# Mutations in a nanobody designed against an SH3 domain-binding glutamic acid-rich-like protein

The target was SH3 domain-binding glutamic acid-rich-like protein 3 isoform X2, from Elasmobranchii.

Target sequence: MCPLSLSLSPSPHSWLVKSQQSEVTRVMDSKGIKYEMIDIAQNNSLKEEMRTKSGNPNALPPQIFNGEQHCGGYEDFVEAVETSDVRKFLKLD

Starting nanobody, numbered sequentially along the chain: QVQLVESGGGLVQAGGSLRLSCAASGFTSGTFTLYWYRQAPGKEREWVAAISRSGGITEYADSVKGRFTISRDNAKNTVYLQMNSLKPEDTAVYYCYVEKRGSYWGQGTQVTVSA

Structure prediction before any mutation:
């Protein structure tokens, strides 16, 4: 079972958000990592859930979770890629 | 430990210009996405501008488009906000912000625009 989820806004008016989300999905797809997309733009409770689960009331998409565990946001993901620690970051190993 | 320090605020007449700086230290990575926010007295903190890690993507709130320019010097780990054509409505404390496993805010720098 693949418990990974990615909270994001699929059609954002923000090019920065779009770029960050695209980078995360491209990298995960290229590594064959499966995940579920959670569209927070459709429902304010999904946005609030993202913020609650991340422990950060200011959390911005994208946010990555393994089940109920928060893996991190964009900056944390990029750091994991740079250090070749993506599977550890995703709590898969 | 991560620290963000804003500087460059002050008092300026309407129509004038200021350049704010946000110096970052304590990050293990040399670059990061950075946001400017501001908070006027009695109002909620609002987003102003953002810049990507490389500086290749910049974004602005509608209220400041065409007047403010965000830029960065990654060799100095510093992000700038050039504010032109300032209005009294721009009066606020300006904060830089980075999200990295939570929230990192600077202490803020006061900008006051007199009529």
């Amino acid at each position: 079972m693949c418990p990974l989820s990615l909270s994001l806004s699929p059609s954002p008016h923000s090019w920065l958000v779009k770029s960050q989300q695209s980078e995360v999905t491209r990298v995960m797809d290229s590594k064959g990592i499966k995940y579920e997309m959670i569209d927070i733009a459709q429902n304010n409770s999904l946005k609030e859930e993202m913020r609650t689960k991340s422990g950060n009331p200011n959390a911005l998409p994208p946010q990555i979770f393994n089940g109920e565990q928060h893996c991190g946001g964009y900056e944390d993901f990029v750091e994991a890629v740079e250090t070749s620690d993506v599977r550890k970051f995703l709590k898969l190993d | 430990q991560v620290q963000l320090v804003e500087s460059g605020g002050g008092l300026v007449q309407a129509g004038g210009s200021l350049r704010l700086s946000c110096a970052a230290s304590g990050f293990t990575s040399g670059t990061f996405t950075l946001y400017w926010y501001r908070q006027a007295p009695g109002k909620e903190r609002e987003w102003v501008a953002a810049i990507s890690r490389s500086g290749g993507i910049t974004e602005y709130a509608d209220s400041v488009k065409g007047r403010f320019t965000i830029s960065r010097d990654n060799a100095k780990n510093t992000v700038y906000l050039q504010m032109n054509s300032l209005k009294p409505e721009d009066t606020a404390v300006y904060y830089c912000y980075v999200e990295k496993r939570g929230s990192y805010w600077g202490q803020g720098t006061q900008v006051t625009v007199s009529a």

All structures and binding effects were computed rather than measured, and may be mistaken.

## S103E

For S103E, the predicted outcome was essentially unchanged affinity. In the binder's CDR3, serine had hydrogen-bonded to target N56, whereas glutamate rested against N56 and bonded to target N58. One polar contact with this loop apparently substituted for another, and the parent sequence was retained.

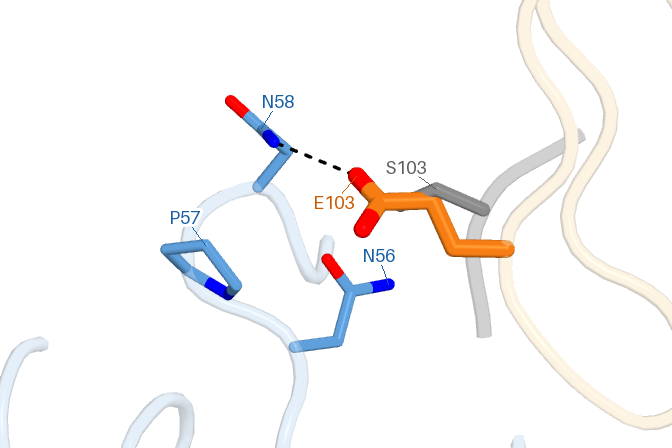
S103E beside target N56, P57 and N58, with the old side chain in gray, the new one in orange and target residues in blue. The close-ups each come from a single predicted structure, whose polar contacts are dashed; the text follows the consensus of the predictions, so the two can differ.

## R101E

Consider R101E, which tended to worsen predicted binding. This CDR3 position kept its backbone hydrogen bond to target D76, but now placed a negative charge near target E79. Repulsion from that acidic helix was the likely cost, and arginine stayed.

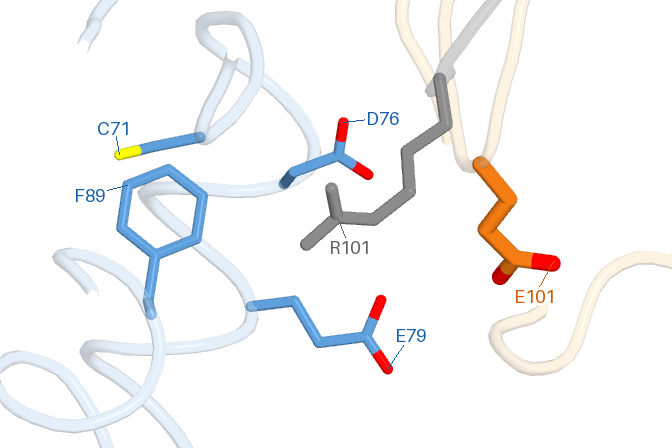
R101E with target C71, D76, E79 and F89.

## F32L

The F32L variant was expected to bind more tightly than the parent sequence. Phenylalanine in CDR1 had only grazed target E75, while leucine settled against it. The smaller, branched side chain may have fitted more easily beside the helix. F32L was carried forward.

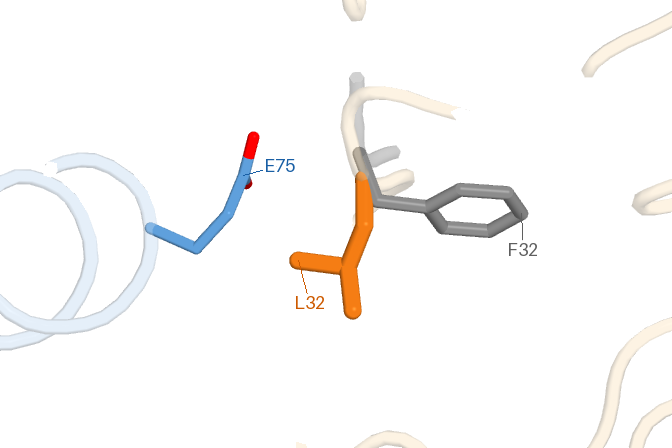
F32L beside target E75.

## K100F

Turning to K100F, the mutation made little difference to modelled binding. The CDR3 lysine's salt bridge to target E79 gave way to packing against target E75, D76 and E79, while binder R101 lost its packing against D76. The broader contact may have roughly offset these losses. Lysine was kept.

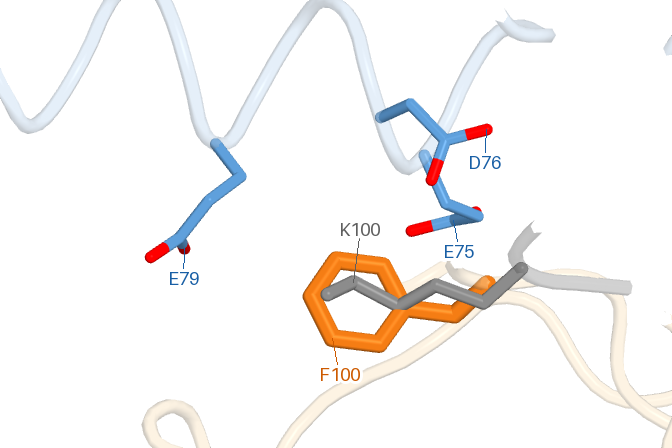
K100F with target E75, D76 and E79.

## T31I+T33V+I57L

For T31I+T33V+I57L, the prediction was a large loss of affinity. In CDR1, position 31 lost its slight contact with target E75. Valine at 33 kept the backbone bond to E75 and lay against target Y74 and E75, but gave up threonine's contact with target L16 and its side-chain hydrogen bonds to target Q20 and E75. In CDR2, leucine at 57 reached target W15 as well as L16. The missing hydroxyl was a plausible cause, though it was not isolated, and the set was discarded.

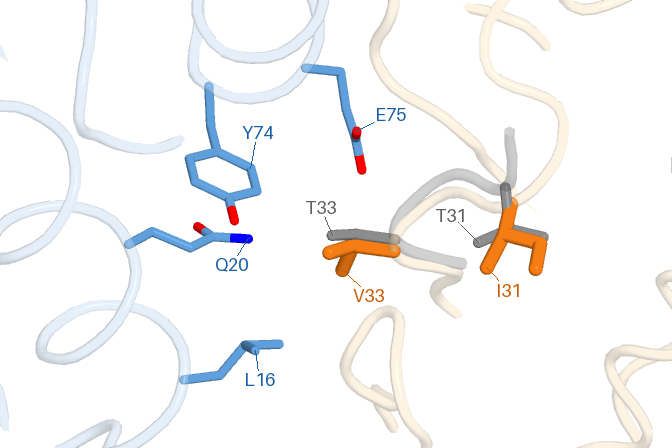
T33V and T31I with target L16, Q20, Y74 and E75.

## A50S

Consider A50S, which tended to leave computed binding alone. Alanine and serine at this CDR2 position both merely brushed target L16, and the added hydroxyl found no bonding partner on the target. The parent sequence stood.

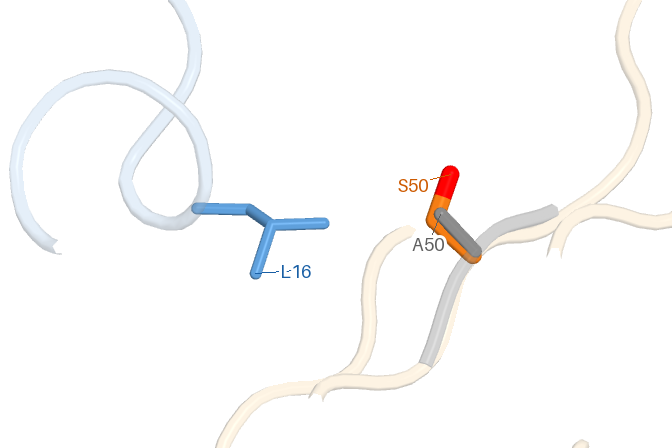
A50S near target L16.

## Y97P

The Y97P variant was expected to bind far more weakly than the parent sequence. Tyrosine, at the base of CDR3, had only skimmed target N56 and N58, and proline made no lasting contact. Farther away, binder T28 lost a hydrogen bond to target E79, and binder R53 lost its contact with target Y74 and its salt bridge to E75. Proline may have distorted the strand supporting the loop and shifted the interface. It was not adopted.

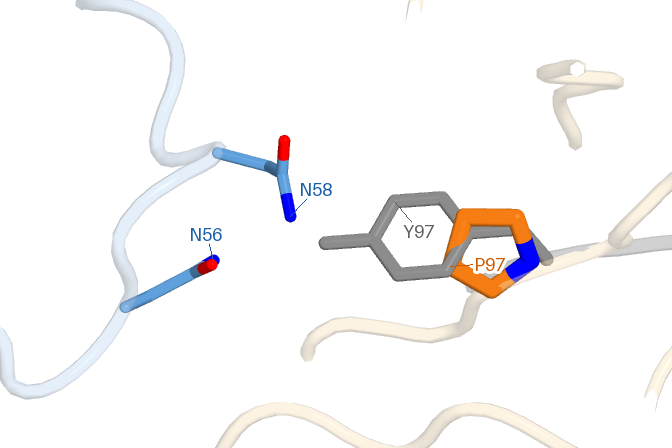
Y97P with target N56 and N58.

## S52A+I57F+Y97G

As for S52A+I57F+Y97G, the combination severely hurt predicted binding. Previously, binder I57 had rested on target L16, with marginal contacts from binder S52 to L16 and from binder Y97 to target N56 and N58. The variant could not be placed reliably on the target, so contacts could neither explain the loss nor assign it to one mutation. None was kept.

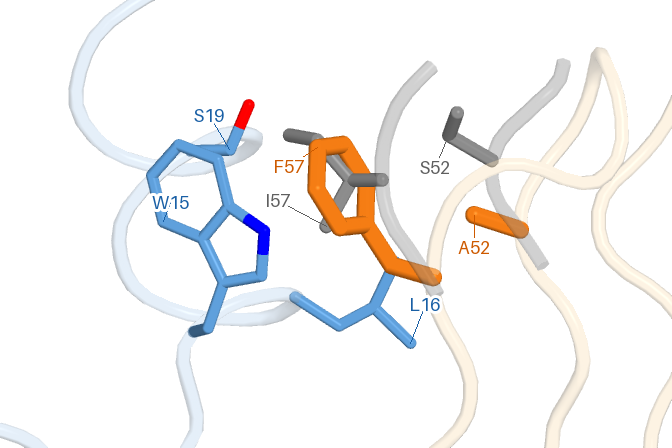
I57F and S52A with target W15, L16 and S19.

## I57W

For I57W, the computed outcome was a steep fall in affinity. Isoleucine in CDR2 had lain against target L16, whereas tryptophan met target W15 instead. The bulky ring was perhaps unable to fit beside L16, with the aromatic contact a poor substitute. Isoleucine remained.

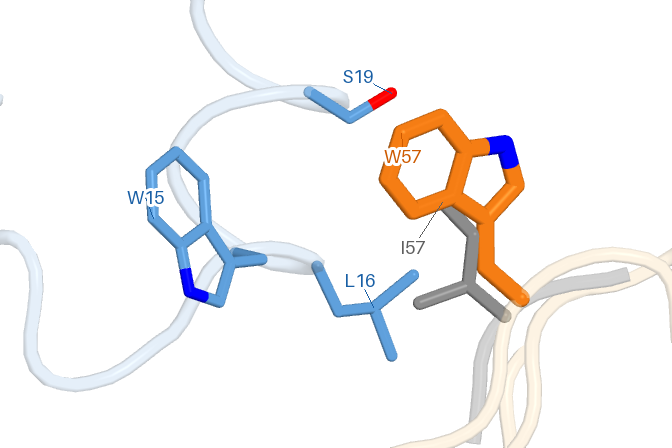
I57W with target W15, L16 and S19.

## T33N

Consider T33N, which greatly worsened modelled binding. This CDR1 threonine had touched target L16 and hydrogen-bonded to target Q20 and E75. With asparagine, no dependable bound arrangement emerged, leaving no new contacts to inspect. Polarity alone seemed insufficient, suggesting that threonine's shape and hydroxyl placement mattered. The mutation was dropped.

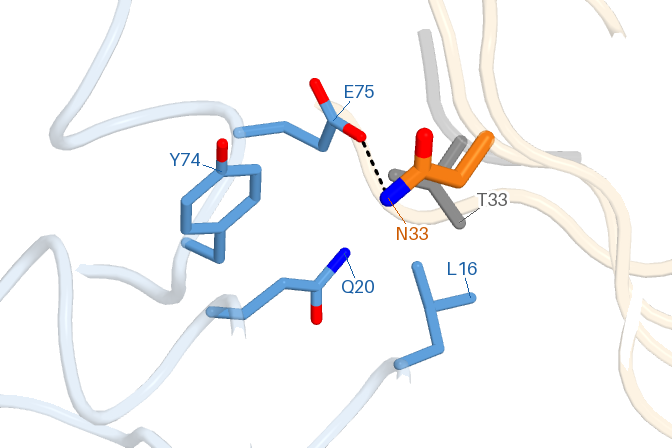
T33N with target L16, Q20, Y74 and E75.

## T31P+T33V+I57L

The T31P+T33V+I57L variant was expected to bind more weakly than the parent sequence. Proline at 31 made no stable contact, valine at 33 again lacked the side-chain bonds to target Q20 and E75, and leucine at 57 again added target W15. Binder R53 also lost its packing with target Y74. The contacts did not explain why the penalty was milder than in the set containing T31I. The parent sequence was unchanged.

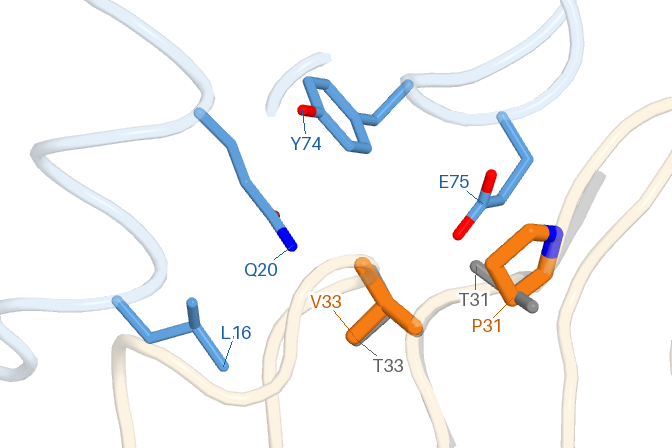
T33V and T31P with target L16, Q20, Y74 and E75.

## Y97W

Turning to Y97W, predicted binding hardly changed. Tryptophan replaced tyrosine's glancing contacts with closer packing against target N58 and L60, without evident benefit. Together with the proline and glycine variants, this suggested that an aromatic residue here mainly supported the binder's own structure. Tyrosine was retained.

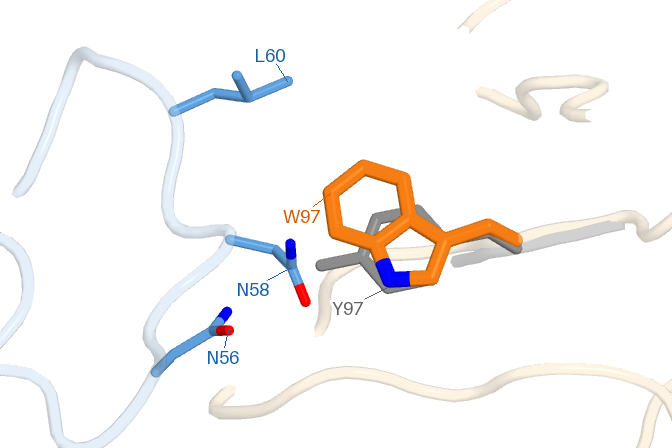
Y97W with target N56, N58 and L60.

## A50I+E59G+K100T

For A50I+E59G+K100T, the prediction was a large loss of affinity. Isoleucine at 50 pressed closer to target L16, but glycine at 59 removed the CDR2 glutamate's hydrogen bonds to target S14 and the backbone of W15 and L16. A carboxylate suits such a site, where a helix begins and exposes its backbone amides. Threonine at 100 also forfeited the salt bridge to target E79. Either loss could have contributed, and all three mutations were set aside.

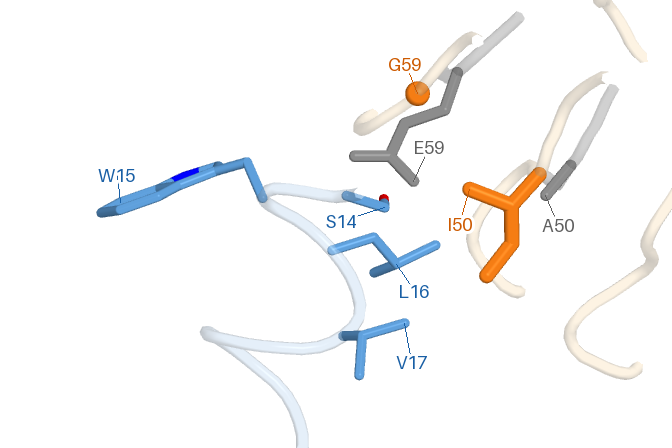
E59G and A50I with target S14, W15, L16 and V17.

## E99D

Consider E99D, which tended to improve computed binding. The shorter CDR3 side chain preserved the hydrogen bond to target Q63, added one to the backbone of target L60 and nestled against that residue. Nearby, binder K100 gained contact with target E75 and a salt bridge to D76, and binder R101 met target H70. Aspartate may have let the loop sit closer while keeping the same charge. E99D joined the parent sequence.

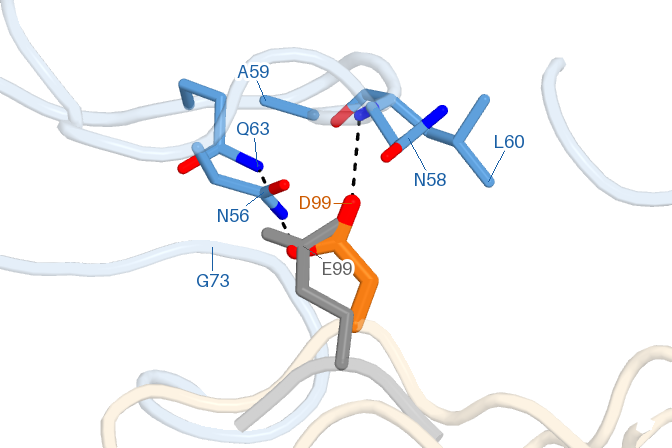
E99D with target N56, A59, L60 and Q63.

## G102T

The G102T variant was expected to bind more weakly than the parent sequence. The CDR3 glycine had made no persistent contact, and threonine only brushed target N56. Binder D99 gained a hydrogen bond to N56 as binder Y97 lost one, while binder K100 lost its bridge to target D76 and R101 its contact with target H70. Replacing a flexible glycine may have strained the loop in this sequence context, and the variant was not kept.

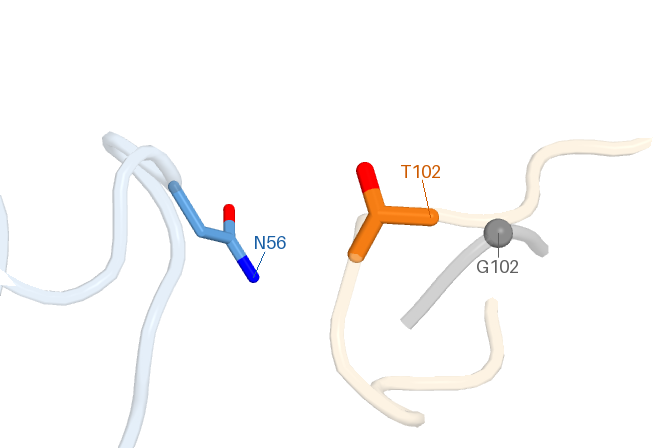
G102T near target N56, with the old binder superimposed on the new pose.

## T28V+G102T+S103G

As for T28V+G102T+S103G, the combination helped predicted binding. In CDR1, valine at 28 sat against target E79, which threonine had scarcely reached. In CDR3, T102 lightly touched target S54, G55 and N56, and G103 grazed N56, where neither position had held a steady contact. Binder D99 again gained a bond to N56, this time without the losses at Y97 and K100. Binder R101 lost contact with target H70 and G72 but also left the vicinity of the like-charged target K91.

Since G102T alone had been unfavorable, glycine at 103 may have restored flexibility, or valine may have outweighed the cost. These possibilities were not separated, and all three mutations were carried forward.

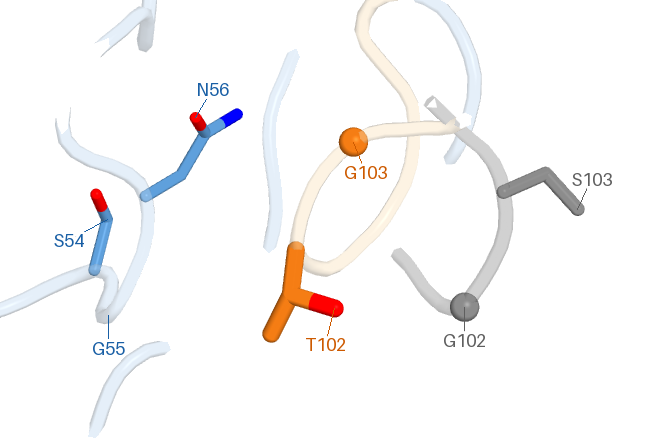
G102T and S103G with target S54, G55 and N56, the old binder overlaid on the new pose.

## D99E+R101G+T102G

For D99E+R101G+T102G, the modelled outcome was a large drop in affinity. Glutamate at 99 lost aspartate's bond to target N56 and its packing against target L60. Glycine at 101 preserved the backbone bond to target D76, and glycine at 102 still skimmed N56. Binder Y97 also lost its bond to the backbone of target N58. Three consecutive glycines may have left CDR3 too mobile, compounding these losses. The set was rejected.

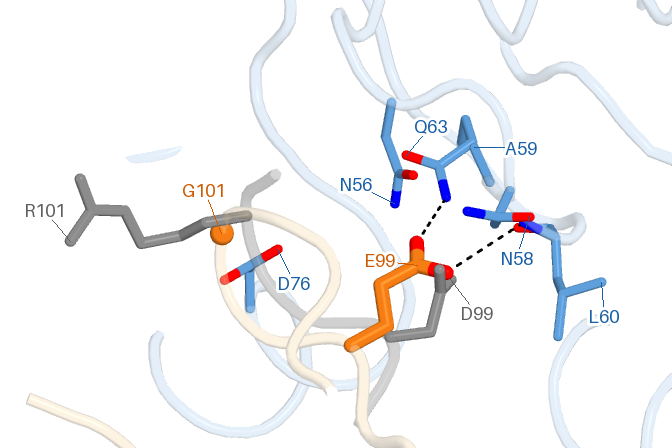
D99E and R101G with target N56, L60, Q63 and D76.

## Y35W

Consider Y35W, which left predicted binding much as it was. Tyrosine at the end of CDR1 had contacted target L16 and L60, and tryptophan kept both while adding target V17. Either ring seemed adequate to cover this hydrophobic patch, and tyrosine stayed.

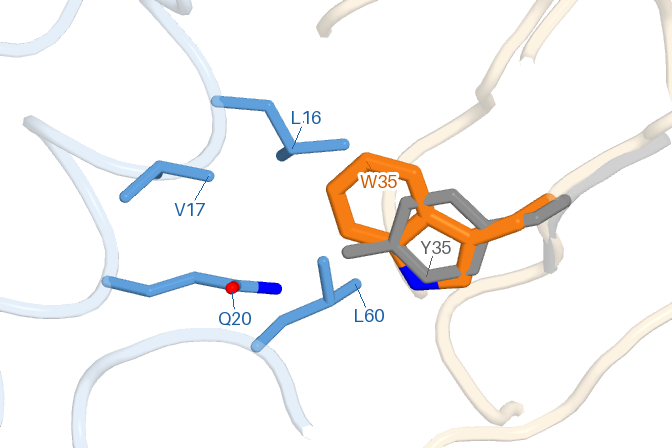
Y35W with target L16, V17, Q20 and L60.

## D99E

The D99E variant was expected to bind less tightly than the parent sequence. Glutamate still bonded to target Q63 and the L60 backbone, but no longer to target N56. Binder Y97 and W105 lost their contacts with target N58, as did binder V28 with target E79. This supported the inference that the shorter acid seated the binder better, and aspartate was retained.

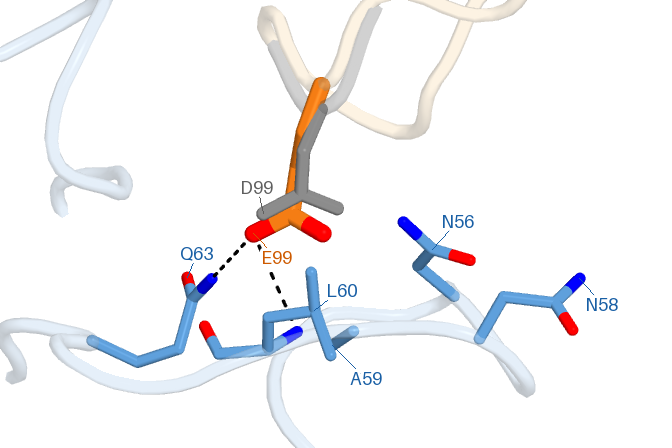
D99E with target N56, N58, A59, L60 and Q63.

## T28V+F32L+E99D+G102T+S103G

The best design overall carried these five mutations. It was predicted to bind far better than the starting nanobody, with a confidently modelled interface.

Final sequence: QVQLVESGGGLVQAGGSLRLSCAASGFVSGTLTLYWYRQAPGKEREWVAAISRSGGITEYADSVKGRFTISRDNAKNTVYLQMNSLKPEDTAVYYCYVDKRTGYWGQGTQVTVSA

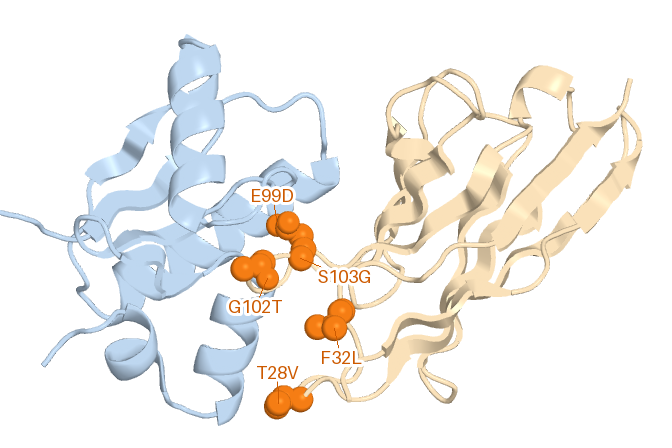
The final complex, with the target in pale blue, the binder in pale orange and side chains that differ from the start as orange spheres.

Around the target helix bearing W15, L16 and Q20, the predictions favored well-placed polar groups amid hydrophobic packing. On the binder, this meant threonine at 33 bridging target Q20 and E75, an aromatic ring at 35, isoleucine at 57 and glutamate at 59 capping the helix, although the last was changed only in combination.

Along the target's acidic helix, the favored design set binder R53 against target E75 and E82, and binder K100 against target D76 and E79, with compact hydrophobic residues at binder positions 28 and 32. R53 was never varied, and phenylalanine was tolerated at 100. Facing target N56, L60 and Q63, aspartate was preferred to glutamate at binder position 99, supported by an aromatic residue at 97.

The predictions argued against a negative charge at binder position 101, tryptophan at 57, proline at 97 and the tested replacements of T33. Threonine at 102 was favored only alongside V28 and G103. Larger rings at 35 and 97 added contacts without improving predicted affinity, so this target appeared to reward fit and hydrogen-bond geometry more than bulk.